# Substitutions in a minibinder against Nosema HD-11

The target was homeobox protein HD-11 from Nosema.

Target sequence: MNDIVYEAALGLLKLFYSNNESQTKRNKLQTSVLHSMFDITNYPSSSTQIDLSILLKMQIKSVKIWFQNARQQRRKKMSFKREKETGPYEMVDVPIPLILEKIREINKQQ

Starting binder: SNLSPEEKDMAMLAMLTREAIAKIRRFIRRLPEEPSEEAKRKIRKVIRRLRVLREAFRGRNEELARALQELIRKLEAKL

Nothing was measured in a lab: every structure and outcome here is a computed prediction.

## Mutant 1

Changing binder Lys23 to Trp in helix 1 and Arg49 to Ile in helix 2 greatly reduced predicted binding. Lys23 had rested against target Leu13 and Phe16, and Arg49 had stretched across target Ala8, Gly11, Leu12 and Leu15. The mutant could not be placed reliably, and neither substitution could be singled out.

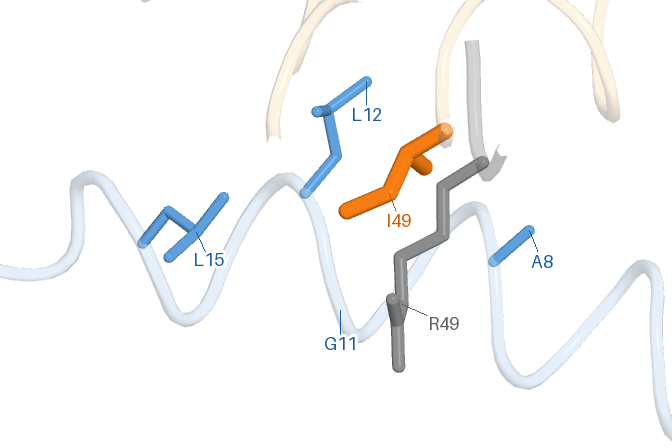
Arg49 to Ile (old side chain gray, new orange), with target Ala8, Gly11, Leu12 and Leu15 in blue. The close-ups each come from a single predicted structure, whose polar contacts are dashed; the text goes by what most predictions agree on, which may be fewer bonds.

## Mutant 2

With Val46 to Thr and Arg49 to Thr in binder helix 2, the modelled interaction got weaker. Thr46 still met target Leu12 and Phe16, but Thr49 no longer reached target Gly11 or Leu15, and binder Leu53 lost target Val5. Short, polar threonines probably covered this greasy surface less well.

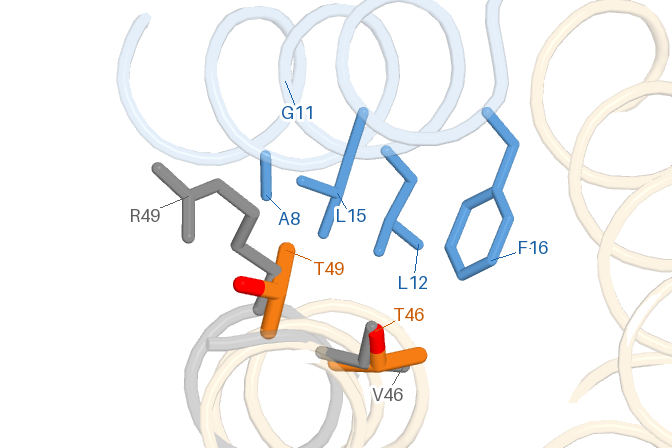
Val46 to Thr and Arg49 to Thr, with target Ala8, Gly11, Leu12, Leu15 and Phe16.

## Mutant 3

Ala20 to Leu, in binder helix 1, sharply reduced predicted binding. The alanine's methyl group had sat against target Leu12 and Leu13. No reliable complex emerged with leucine, suggesting there was little room here even for a hydrophobic side chain.

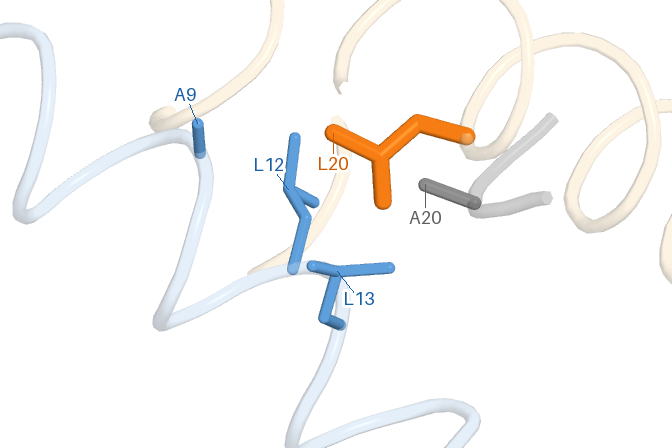
Ala20 to Leu beside target Ala9, Leu12 and Leu13.

## Mutant 4

Leu13 to Trp and Phe27 to Ile, both in binder helix 1, made the modelled interaction much weaker. Binder Leu13 had touched target Val5 and Tyr6, while Phe27 had met target Phe16. The mutant's placement was uncertain; crowding by tryptophan or loss of the aromatic pairing may have contributed.

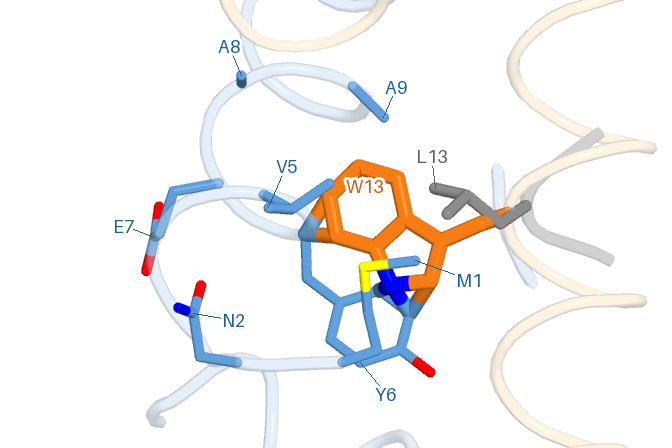
Binder Leu13 to Trp near target Val5, Tyr6 and Ala9.

## Mutant 5

Predicted binding was essentially unchanged by Asp9 to Glu and Lys23 to Arg in binder helix 1. Glu9 kept the salt bridge to target Arg104, but traded side-chain hydrogen bonds with target Asn2 and Tyr6 for one to the Met1 backbone. Arg23 added hydrogen bonds to the target backbone at Leu13 and Phe16. With no net gain, the starting design remained the baseline.

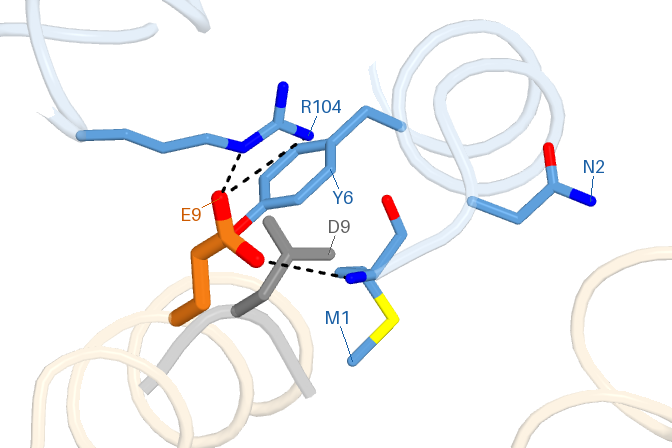
Asp9 to Glu among target Met1, Asn2, Tyr6 and Arg104.

## Mutant 6

Binder substitutions Ala20 to Asp and Leu53 to Pro greatly reduced predicted binding. Ala20 had faced target Leu12 and Leu13, and Leu53 had covered target Val5, Ala8 and Ala9. No dependable complex was predicted. Burying a charge among leucines is costly, and proline could have distorted helix 2, so either might have been responsible.

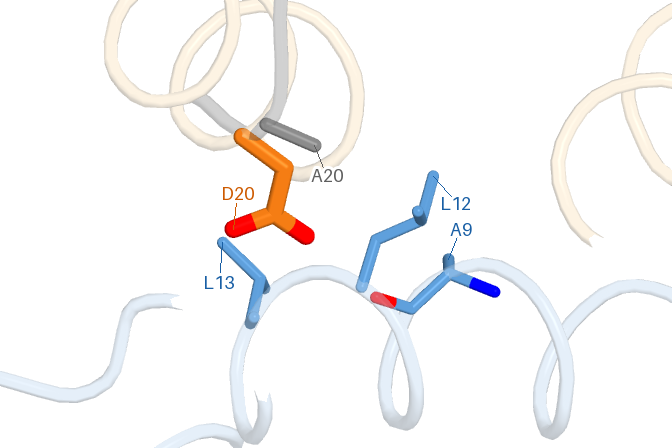
Ala20 to Asp, laid onto the baseline's pose, with target Ala9, Leu12 and Leu13.

## Mutant 7

On its own, binder Asp9 to Glu weakened the modelled interaction. Glu9 kept the packing and backbone hydrogen bond with target Tyr6, but lost the side-chain bonds to target Asn2 and Tyr6 and the salt bridge to Arg104. Binder Met15 also lost target Lys57. The longer acid apparently fitted less well, and Arg23 may have compensated in mutant 5.

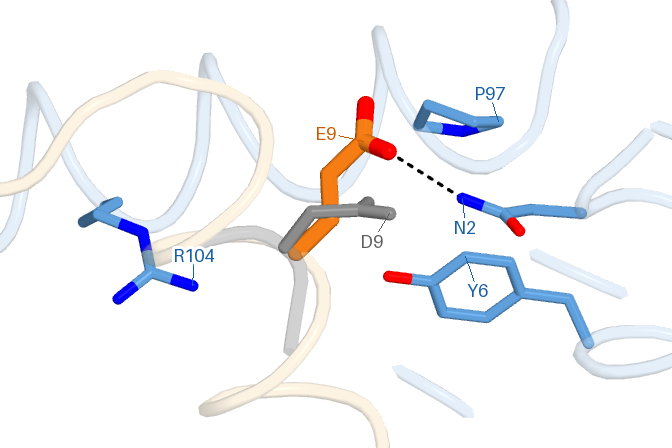
Asp9 to Glu, with the old binder laid onto the new pose, near target Asn2, Tyr6 and Arg104.

## Mutant 8

Met15 to Arg, in binder helix 1, improved predicted binding and entered the baseline. Methionine had leaned on target Lys57, whereas arginine hydrogen-bonded to the backbone of target Leu55. Binder Lys8 also gained packing and a hydrogen bond with target Asn107. Arginine's reach and hydrogen-bond donors probably suited an accessible backbone carbonyl.

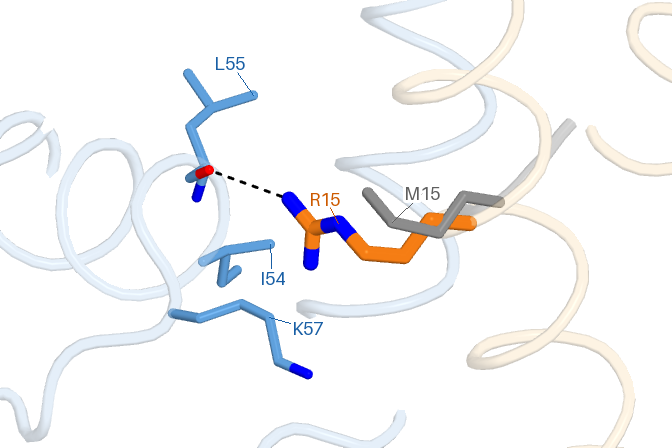
Met15 to Arg beside target Ile54, Leu55 and Lys57.

## Mutant 9

The modelled interaction became much weaker with binder Leu13 to Tyr in helix 1 and Ala56 to Ile in helix 2. Both still touched target Val5, and Tyr13 kept target Tyr6. Binder Leu16 gained target Leu55, but Lys8 lost target Asn107 and Asp9 lost its backbone hydrogen bond with target Tyr6. The extra bulk may have shifted helix 1.

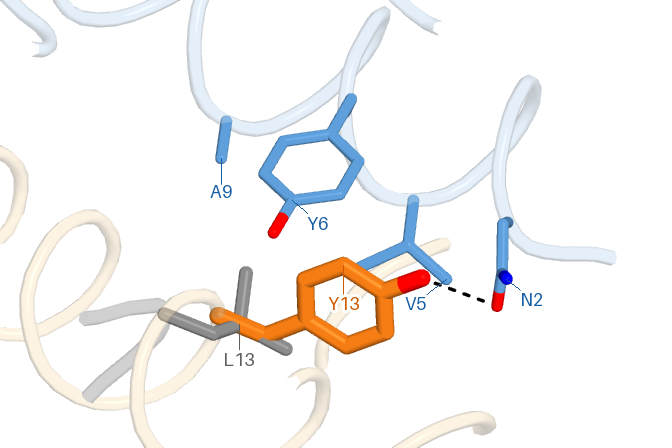
Binder Leu13 to Tyr with target Asn2, Val5, Tyr6 and Ala9.

## Mutant 10

Changing binder Arg15 to Leu and Val52 to Ala reduced predicted binding. Leu15 could not replace the hydrogen bond to target Leu55 and found no lasting contact. In helix 2, Val52 had met target Val5 and Ala8, whereas alanine only grazed Ala8. Both losses plausibly mattered.

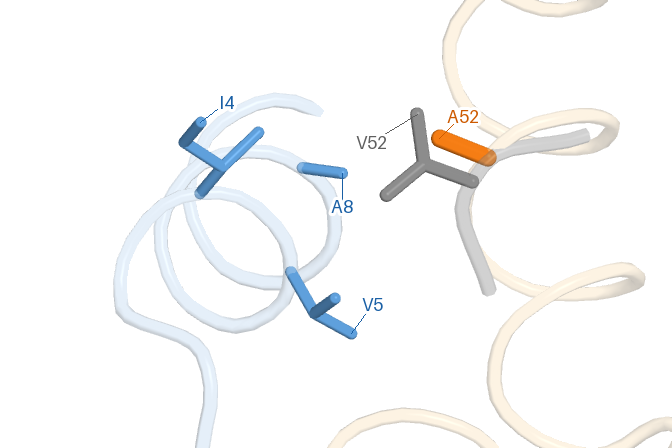
Val52 to Ala near target Ile4, Val5 and Ala8.

## Mutant 11

Val46 to Phe, in binder helix 2, left the modelled interaction far weaker. The ring kept target Leu12 and Phe16 and added Leu15. However, binder Lys42 lost its hydrogen bond to target Leu15 and its contact with Phe16, and binder Val52 lost target Val5. The larger residue seems to have pushed its neighbours away from the target.

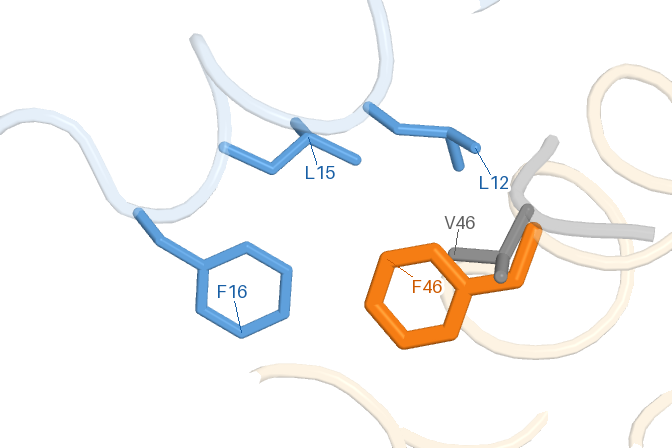
Val46 to Phe against target Leu12, Leu15 and Phe16.

## Mutant 12

Predicted binding fell steeply with binder Asp9 to Tyr and Val52 to Thr. Tyr9 still lay against target Tyr6, but lacked the side-chain hydrogen bond to it and the salt bridge to target Arg104. Thr52 kept valine's contacts. Losing the acid is a plausible cause, though threonine's polarity could also have contributed.

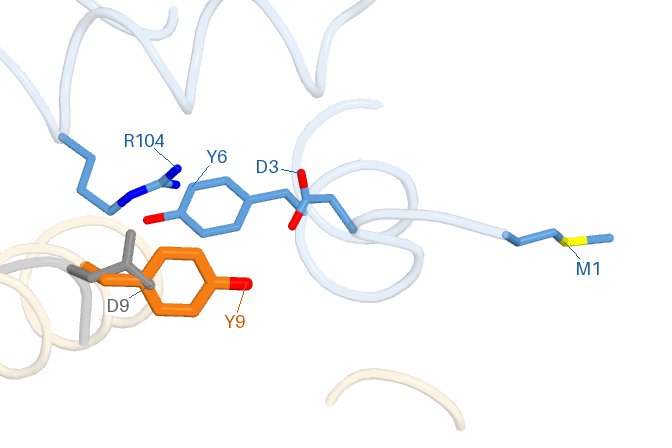
Asp9 to Tyr among target Met1, Asp3, Tyr6 and Arg104.

## Mutant 13

The modelled interaction got stronger with binder Met12 to Leu in helix 1 and Leu50 to Tyr in helix 2, and both were carried forward. Their partners stayed the same: target Tyr6 and Ile103 for position 12, and target Leu12 for position 50. Binder Arg15 gained a hydrogen bond to the target Ile54 backbone, while Lys42 lost its bond to target Leu15. These contacts did not clearly explain the gain.

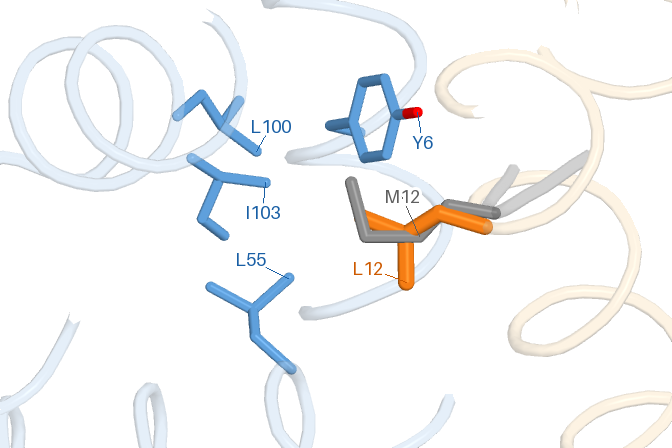
Binder Met12 to Leu with target Tyr6, Leu55, Leu100 and Ile103.

## Mutant 14

Arg15 to Asp and Lys23 to Trp, in binder helix 1, greatly reduced predicted binding. Arg15 had hydrogen-bonded to target Ile54 and Leu55, and Lys23 to target Phe16 and Ser18. The mutant had no trustworthy placement. Aspartate cannot donate arginine's bonds, and Trp23 had also accompanied the large drop in mutant 1, but neither was tested alone.

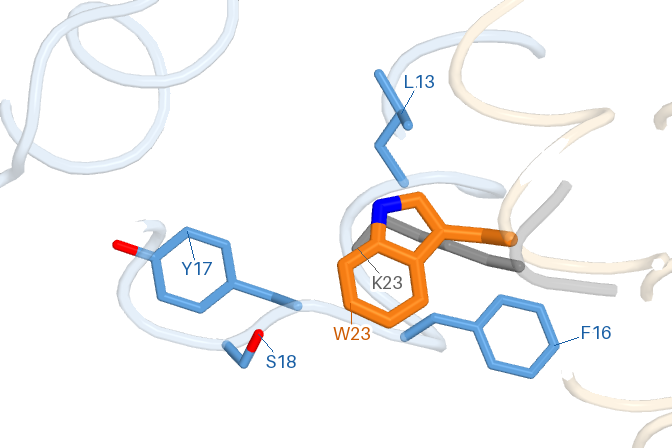
Lys23 to Trp near target Leu13, Phe16, Tyr17 and Ser18.

## Mutant 15

Binder Pro5 to Asp, early in helix 1, and Ala56 to His made the modelled interaction much weaker. Asp5 turned a packing contact with target Lys108 into a salt bridge, and His56 still touched target Val5. However, binder Asp9 and Met10 lost contacts with target Met1, and Lys8 lost its hydrogen bond to target Asn107. As in mutant 9, bulk at position 56 may have disturbed the fit.

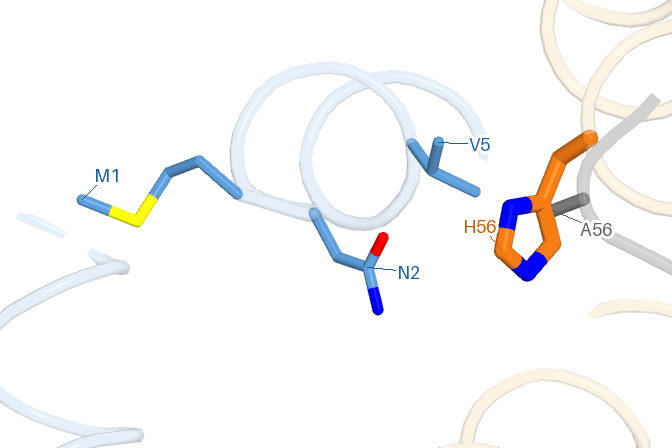
Ala56 to His beside target Met1, Asn2 and Val5.

## Mutant 16

Predicted binding was sharply reduced by binder Arg15 to Phe. The ring stayed against target Lys57 but could not hydrogen-bond to the target backbone at Ile54 and Leu55. Binder Glu19 also lost its salt bridge to Lys57, and binder Arg60 its contact with target Met1. Alongside the results with Met, Leu and Asp, this suggested that position 15 benefits from a long hydrogen-bond donor.

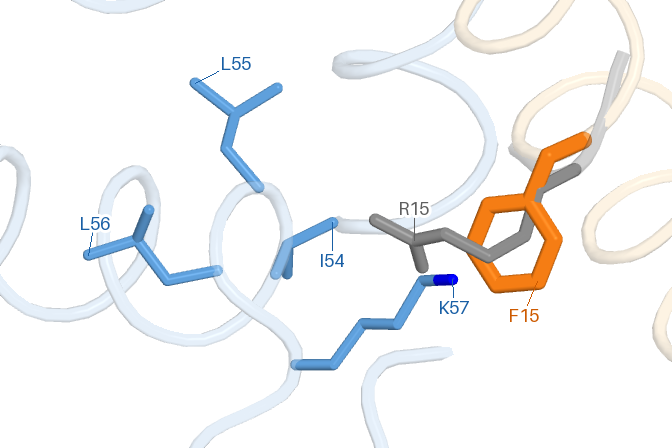
Arg15 to Phe with target Ile54, Leu55, Leu56 and Lys57.

## Mutant 17

Ala67 to Lys and Gln69 to Asp, in binder helix 3, improved predicted binding and joined the baseline. Neither position made lasting contact with the target before or after, and binder Lys23 lost its packing against target Phe16. The contacts did not account for the improvement.

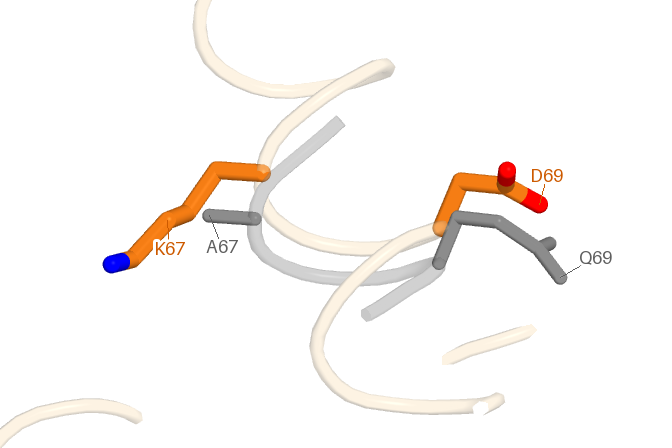
Ala67 to Lys and Gln69 to Asp, with no target residue close enough to draw.

## Mutant 18

With binder Pro5 to Ala and Glu55 to Arg, the modelled interaction stayed about the same, and neither was kept. Ala5 touched target Lys108 as proline had, while position 55, in helix 2, had no consistent target partner with either charge.

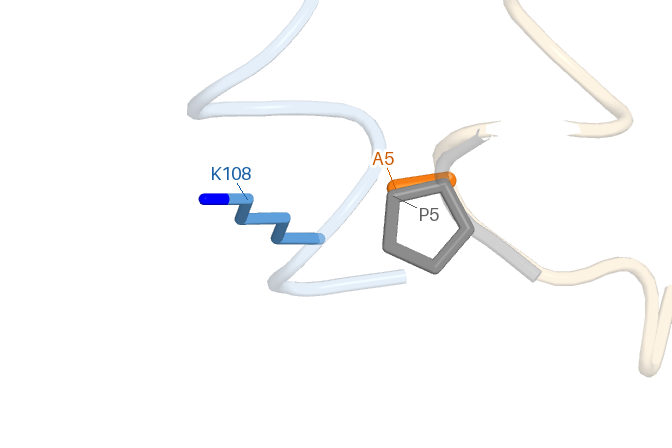
Pro5 to Ala beside target Lys108.

## Final design

The best design was mutant 17, with predicted binding greatly improved over the start. It carried Met12 to Leu, Met15 to Arg, Leu50 to Tyr, Ala67 to Lys and Gln69 to Asp.

Final sequence: SNLSPEEKDMALLARLTREAIAKIRRFIRRLPEEPSEEAKRKIRKVIRRYRVLREAFRGRNEELARKLDELIRKLEAKL

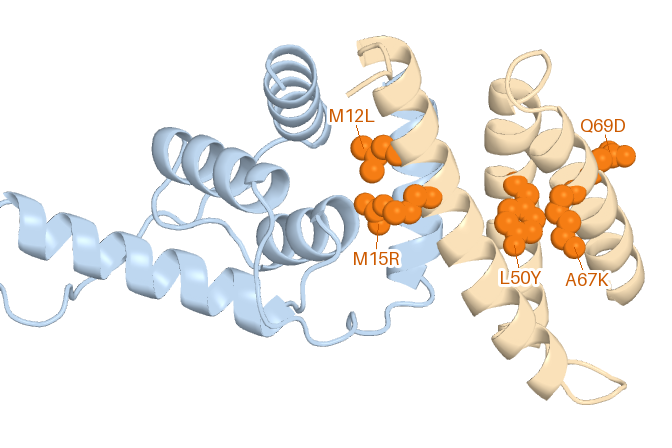
The final complex, with the target pale blue, the binder pale orange and side chains that differ from the start as orange spheres.

## What the target wants from a binder

The predictions favored two binder helices fitted closely over target Val5, Tyr6, Ala8, Ala9, Leu12, Leu13 and Phe16. Binder Leu12, Leu13, Leu16, Ile24, Phe27, Tyr50, Val52 and Leu53 supplied hydrophobic cover, helped by the long side chain of Arg49. Compact residues were preferred at binder Ala20 and Val46, and possibly Ala56.

Around this core, the predictions favored a short acid at binder position 9, facing target Tyr6 and Arg104, and arginine at 15, reaching the target Leu55 backbone. Binder Glu19 paired with target Lys57, and Lys23 with target Ser18.

The clearest things to avoid were extra bulk at binder positions 20 and 46, a lone change to glutamate at 9, and phenylalanine at 15. Paired substitutions argued less firmly against large aromatics at 13 and 23, shorter residues at 49, and proline within helix 2.